Target, acyl carrier protein: MPETIEERVLKVIAKTQRIPVETVTPQSSFEELGIDSMDSINILFDLESEFEVEIDDEQARHIRYVHEMIAGVTKLLEAKEKASQES

Starting nanobody, numbered sequentially along the chain: QVQLVESGGGLVQAGGSLRLSCTASGYSGTPHIMAWYRQAPGKERELVAAINSGGRTRYADSVKGRFTISRDNTKNTVSLQMDSLKPEDTAVYYCNAVIHGGYGLEREYFWGQGTQVTVSS

Backbone model:
Amino acid sequence: MPETIEERVLKVIAKTQRIPVETVTPQSSFEELGIDSMDSINILFDLESEFEVEIDDEQARHIRYVHEMIAGVTKLLEAKEKASQES
Amino acid sequence: QVQLVESGGGLVQAGGSLRLSCTASGYSGTPHIMAWYRQAPGKERELVAAINSGGRTRYADSVKGRFTISRDNTKNTVSLQMDSLKPEDTAVYYCNAVIHGGYGLEREYFWGQGTQVTVSS
Repeated sequence: MPETIEERVLKVIAKTQRIPVETVTPQSSFEELGIDSMDSINILFDLESEFEVEIDDEQARHIRYVHEMIAGVTKLLEAKEKASQES
Repeated sequence: QVQLVESGGGLVQAGGSLRLSCTASGYSGTPHIMAWYRQAPGKERELVAAINSGGRTRYADSVKGRFTISRDNTKNTVSLQMDSLKPEDTAVYYCNAVIHGGYGLEREYFWGQGTQVTVSS
């Protein structure tokens, strides 16, 4: 079965942070995962590469929980798909 | 061996400008991310600006509108144009590069030695 958006986001975070994927959950906070400002930048760039989207700094700077990041990516992908259908 | 070579630091009066430059040598590919960080005395190192290989940029709120990051992928050079400098910008500025070996390969992080920027009132 193809991976869900959630599963792909969790894997990106785990790979970037070099931690086991099972330790990353939607309920995890960035603070409890030890994600500092450099880690956040790397994660955002890696998510952009994984999903072929652009994540705006304003949208991202208030995110503190993994589920918020999942929701943001999902919204961006929905917008991207809608735009491609209208071309 | 990858080395980051920084230049452009110095002393400048408030309101002035400086341009920092950093070249990643010893690497034939294109760094995934190049960035500038800074550390003032008694403070933690903080991001100033970052740029990925595709030209997407990110800035700390404290420097938005005053600093501009750019890169030249053919030379693996990242630059930071710093305008409207304030005494609060005084810090050691560090160049950073993030390098992929390829999809699925481990990332490597490289840092320059740092260059001092001092902004006098």

All structures and binding effects here come from computation, not experiment.

## Variant 1

I33M in CDR1, I51W and R58N in CDR2, and Y109P in CDR3 go into the starting nanobody, which has no reliable docked position to read contacts from. The variant is predicted to bind more weakly. It finds no clear placement either, so contacts cannot explain the drop.

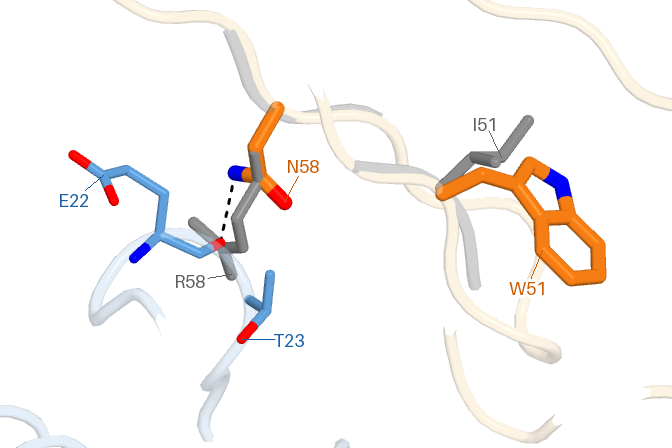
R58N and I51W near target E22 and T23, with old side chains gray, new ones orange and target residues blue. Here and below, any dashes link polar atoms that lie close in one sampled model; the text goes by what most predictions agree on, which may be fewer bonds.

## Variant 2

Again from the start, A50E puts a charge in CDR2 and Y109M removes a CDR3 ring. Predicted affinity is lower. With docking still uncertain, the cause is unclear.

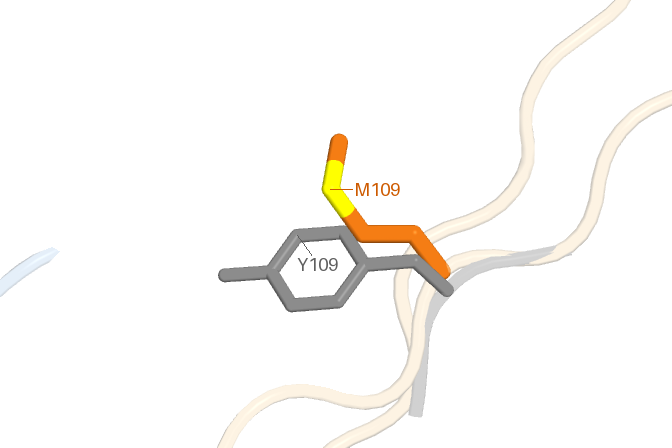
Y109M, with no target residue close enough to draw.

## Variant 3

I33F enlarges a CDR1 side chain, while G104R and E106K make CDR3 more positive. These mutations are expected to reduce affinity. No trustworthy interface emerges to show why, and the start remains the baseline.

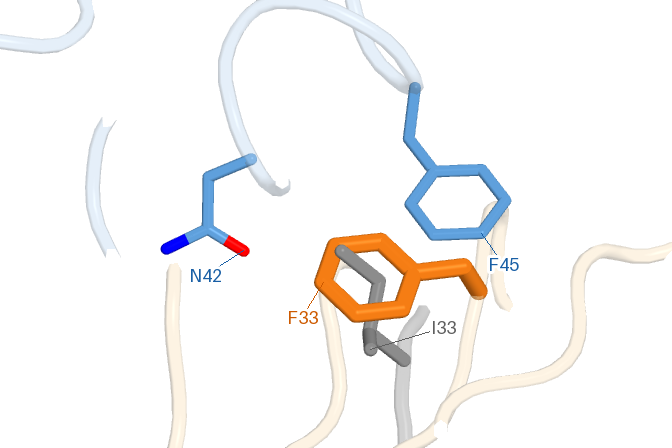
I33F with target N42 and F45.

## Variant 4

G101S, L105Y and E106G all alter CDR3, at positions with no established contacts. This variant is predicted to bind more tightly and becomes the baseline.

A defined complex appears: Y105 lies against target R18 and I19, while S101 and G106 graze R18. The ring may supply packing surface and the glycine may let the loop turn, but their effects are not separated.

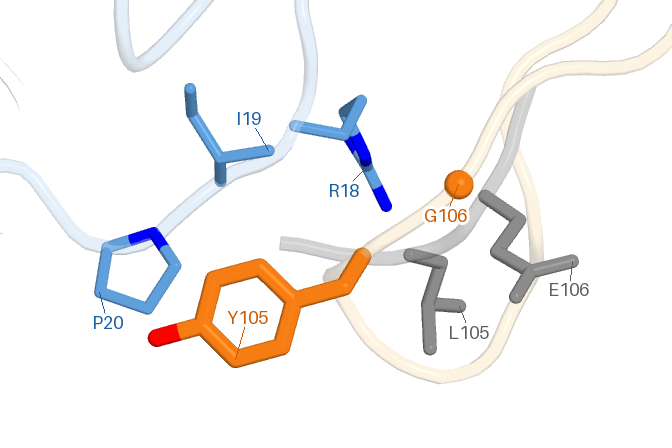
L105Y and E106G with target R18, I19 and P20.

## Variant 5

R56F in CDR2 comes with G106Q in CDR3. R56 rests on target F45, E48 and S49, forms a salt bridge with E48 and hydrogen-bonds to the V53 backbone; G106 brushes target R18. Predicted affinity is much lower.

The docking becomes unreliable. Phenylalanine cannot replace arginine's polar bonds, and glutamine may restrict the loop.

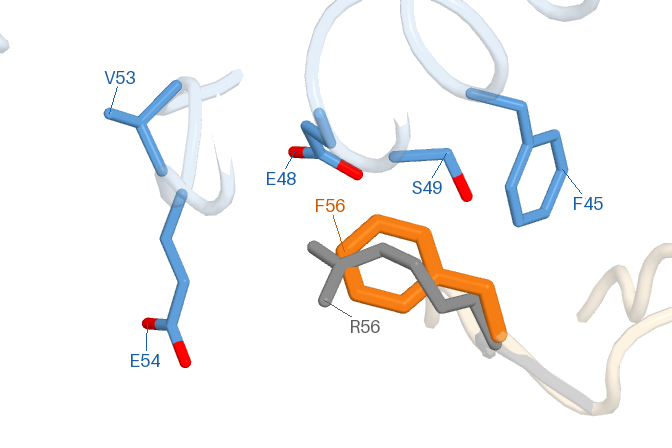
R56F with target F45, E48 and V53.

## Variant 6

H32R changes a CDR1 residue hydrogen-bonded to target D46, and A50Y a CDR2 residue touching target F45. The pair is predicted to destabilize the complex severely. No clear binding mode survives, perhaps because the larger side chains crowd this helix face.

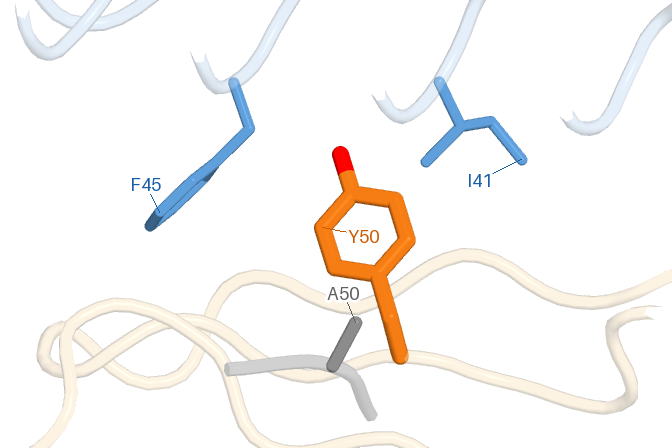
A50Y with target I41 and F45.

## Variant 7

R58W joins G102E and Y105L. R58 contacts target L44 and F45, pairs with E48 and D57, and bonds to the I55 backbone. G102 has no lasting partner, and Y105 covers target R18 and I19. The result is expected to be a weaker binder.

Its placement is uncertain. Lost salt bridges, lost ring packing or the added charge could each contribute.

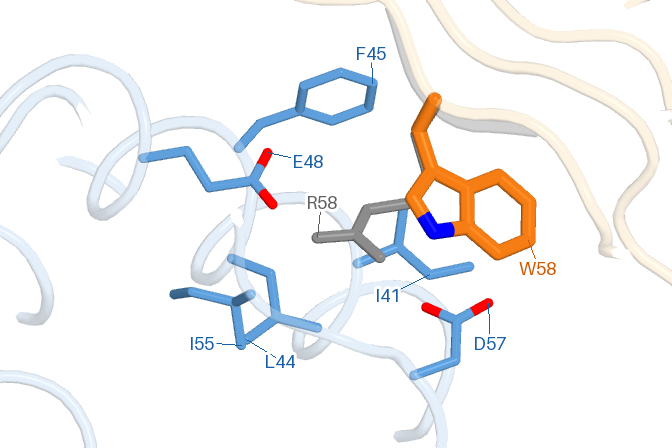
R58W with target F45, E48 and D57.

## Variant 8

R58W now comes with T57A in CDR2 and N96I and Y109Q in CDR3. Besides R58's salt bridges, the old contacts are T57 grazing target F45, N96 grazing target M38, and Y109 lying on M38 while hydrogen-bonding to target D39 and N42. The set is expected to enhance affinity, and all four mutations enter the baseline.

W58 packs against target I41, D57 and R61, while A57 makes only light contact. I96, A35 and L47 close around target M38, which Q109 also touches while bonding to target D36. H32 gains a hydrogen bond to target N42, although A50 leaves F45 and W111 leaves M38. A better nonpolar fit around M38 and I41 is a plausible reason. Since R58W also appears in variant 7, its company evidently matters.

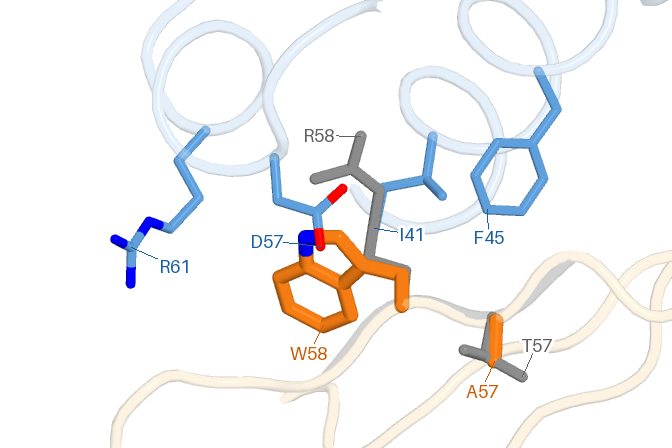
R58W and T57A with target I41, F45, D57 and R61.

## Variant 9

S101D, G102N and Y103M rework the CDR3 tip, where the backbones of S101 and G102 hydrogen-bond to target R18 and Y103 brushes it. Predicted affinity falls.

D101 only grazes R18, N102 and M103 keep no stable contact, and G106 and R107 lose their hold on R18 too. The grip probably depends on loop shape, which a nearby negative charge does not replace.

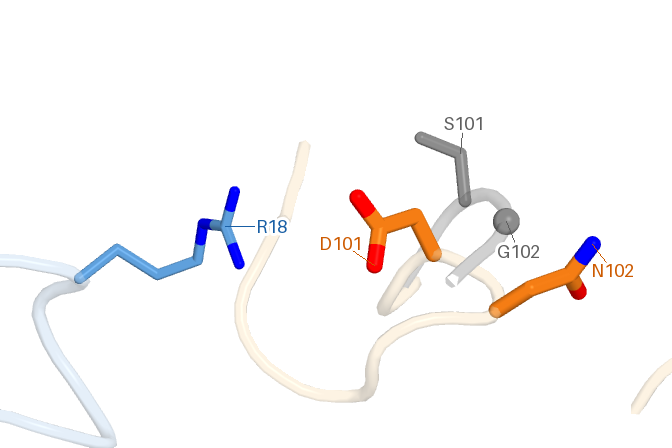
S101D and G102N with target R18.

## Variant 10

The mutations are I33D, W58N and G106K. I33 sits on target M38, N42 and F45, W58 on target I41, D57 and R61, and G106's backbone bonds to target R18. This variant is predicted to bind far more weakly.

It has no dependable placement. Polar replacements likely suit the hydrophobic patch poorly, and lysine may also disturb the loop.

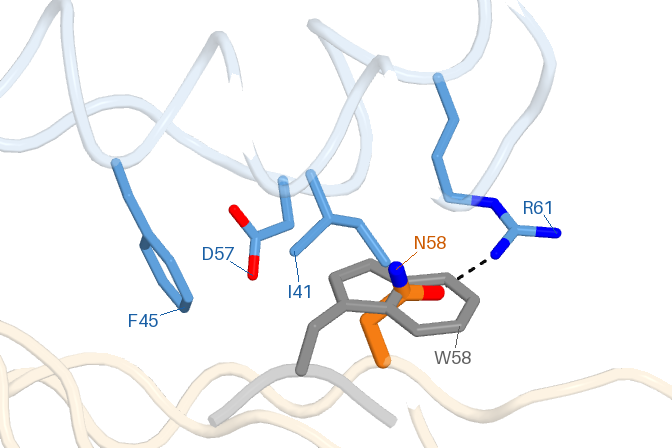
W58N with target I41, F45, D57 and R61.

## Variant 11

R56D is paired with G106Q. R56 now bridges target E48 and D57, touches F45 and bonds to the I55 backbone, while G106 holds target R18 through its backbone. A large loss of affinity is expected.

The complex is no longer well defined. Aspartate facing two acids should be repelled, though G106Q, shared with variant 5, may also contribute.

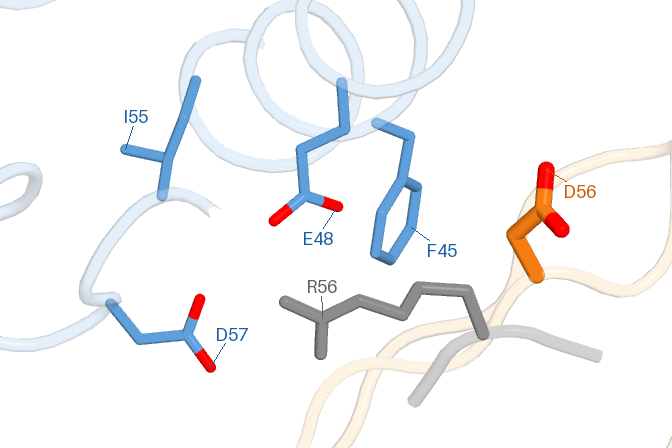
R56D with target E48, I55 and D57.

## Variant 12

R56L comes with S101Q, G104I and Q109A. R56 holds the target's acidic pair, the S101 and G104 backbones bond to target R18, and Q109 contacts target D36 and M38. These changes are predicted to destabilize the complex greatly.

No reliable docking remains. Leucine cannot form salt bridges, and the bulkier loop residues may misplace the backbone.

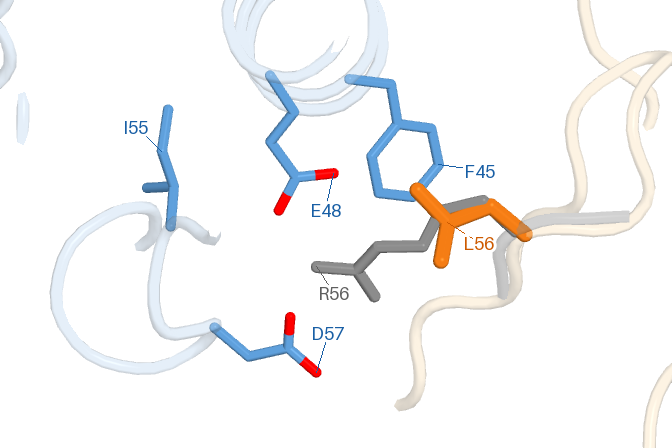
R56L with target F45, E48 and D57.

## Variant 13

N52F changes a CDR2 residue on target F45; I96M and V98R change two on target M38; and S101R changes one bonded to target R18. The variant is expected to be a weaker binder.

The nanobody shifts. F52 spreads over target M38, I41, N42 and F45, M96 stays on M38, and R98 pairs with target D36 and D39. But R101 loses its contact, H32 releases target D46, and A35 leaves M38. The new interactions apparently fail to make up for the displaced ones.

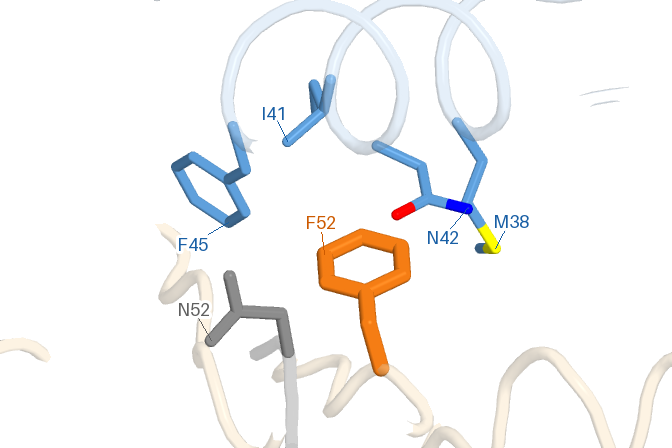
N52F with target M38, I41, N42 and F45.

## Variant 14

R56D returns with G104S and Y105L. R56 bridges target E48 and D57, G104's backbone bonds to target R18, and Y105 lies along target R18, I19 and P20. Predicted affinity drops sharply.

Docking is again uncertain, this time with G106 intact. That strengthens the case against an acid at 56, although the loop mutations could also hurt.

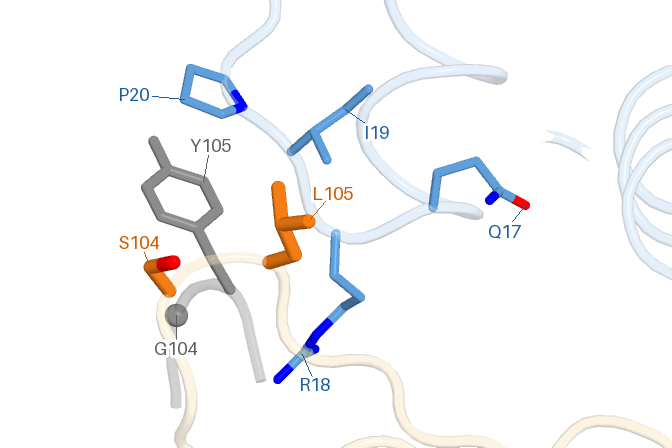
Y105L and G104S with target R18, I19 and P20.

## Variant 15

R56L is combined with V98L, S101T and Y105K. R56 pairs with the target's acids, V98 touches target M38, and S101 and Y105 engage target R18. The combination is predicted to bind much more weakly.

It has no settled position. Every replacement of R56 has accompanied a large predicted loss, suggesting that it anchors the complex, though it was never mutated alone.

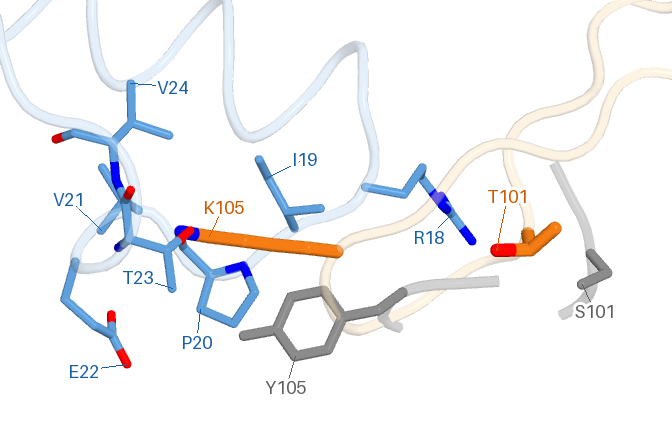
Y105K and S101T with target R18, I19 and P20.

## Variant 16

The mutations are H32Q, A57G, G104M and Y105K. H32 hydrogen-bonds to target N42 and D46, A57 grazes target F45 and D57, and G104 and Y105 contact target R18. Together they are expected to reduce affinity.

Q32 merely brushes N42, G57 brushes F45, and M104 and K105 have no steady partners. R56 also loses its bridge to target D57. These losses seem to outweigh gains such as a salt bridge from R107 to target D36.

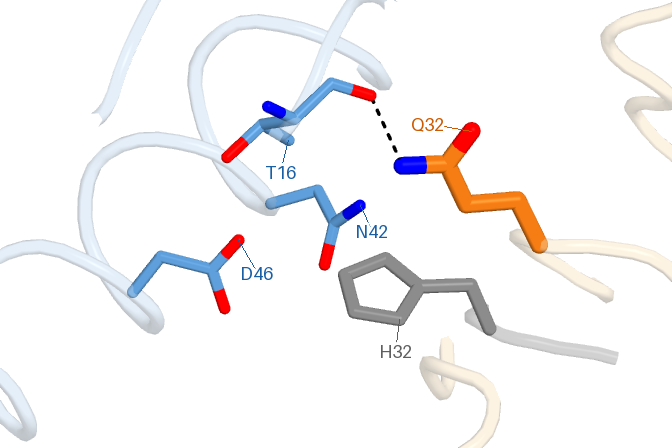
H32Q with target T16, N42 and D46.

## Variant 17

H100E and R107Y both lie in CDR3. H100 bonds to the target T16 backbone and rests on R18; R107 lies against target Q17 and R18 and pairs with D39. This variant is predicted to bind far more tightly and becomes the baseline.

E100 forms a salt bridge with target K15. Y107 packs against target K15, T16 and N42, hydrogen-bonds to D46, and reaches R18 with its backbone. Meanwhile S101 and G104 lose their bonds to R18, and Y105 its packing there. The likely gain is an acid matched to lysine plus a ring spanning two target helices, with the share of each unknown.

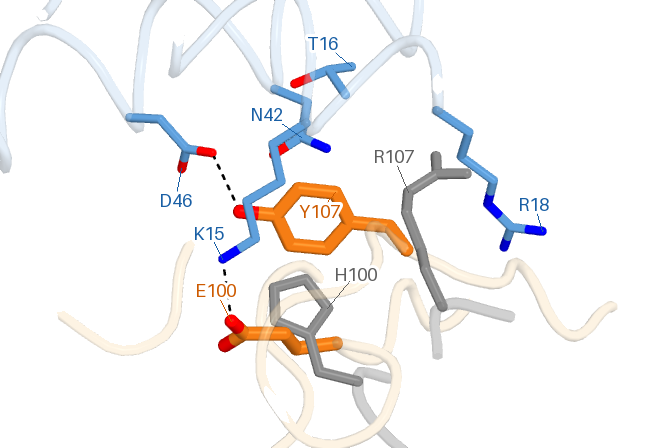
R107Y and H100E with target K15, T16, R18, N42 and D46.

## Variant 18

I33T and W58L accompany G106L and Q109I. I33 sits on target N42 and F45, and W58 on target I41, F45 and D57; G106 grazes target K15 and R18, and Q109 grazes target M38. The variant is expected to be a much weaker binder.

T33 takes over H32's hydrogen bond to target N42, L58 no longer reaches I41, and framework L47 leaves S37 and M38. L106 and I109 add packing on R18 and M38. Poorer coverage of the hydrophobic patch may matter, but the contacts do not fully explain so large a drop.

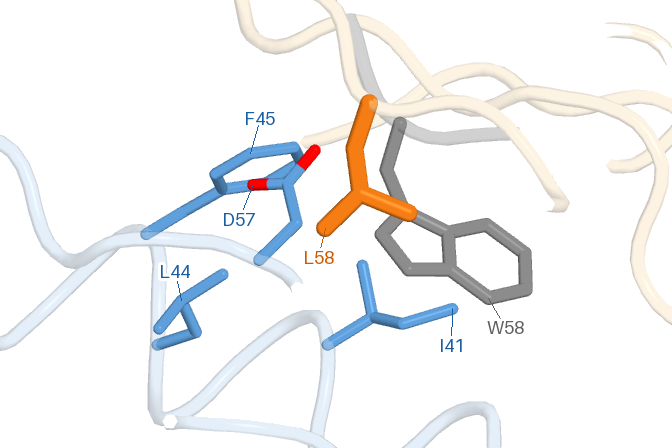
W58L with target I41, L44, F45 and D57.

## What the predictions favor

The best design is variant 17, with much higher predicted affinity than the start. It carries T57A, R58W, N96I, H100E, G101S, L105Y, E106G, R107Y and Y109Q.

Its sequence: QVQLVESGGGLVQAGGSLRLSCTASGYSGTPHIMAWYRQAPGKERELVAAINSGGRAWYADSVKGRFTISRDNTKNTVSLQMDSLKPEDTAVYYCIAVIESGYGYGYEQFWGQGTQVTVSS

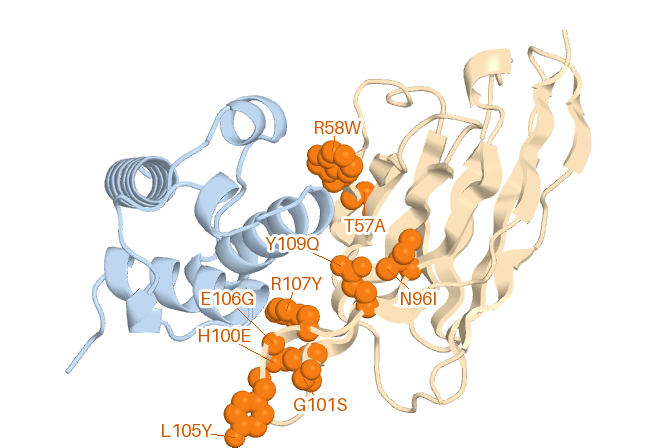
The whole final complex, with the target pale blue, the binder pale orange and side chains that differ from the start as orange spheres.

The predictions favor nonpolar cover for the target's M38, I41 and F45. Binder A35, I96 and V98 surround M38 with framework Y37 and L47, while I33, N52 and the large ring of W58 cover F45, with W58 also reaching I41.

Around that patch, they favor matched charges: binder R56 against target E48 and D57, binder E100 against target K15, and binder D61 against target R61. Target N42 and D46 suit rings that also hydrogen-bond, supplied by binder H32 and Y107.

The changes to avoid are replacing R56 or H32, putting smaller or polar residues at 33 and 58, crowding position 50, and giving up the CDR3 glycines. These were all tested in combinations, so the evidence against any single one is indirect.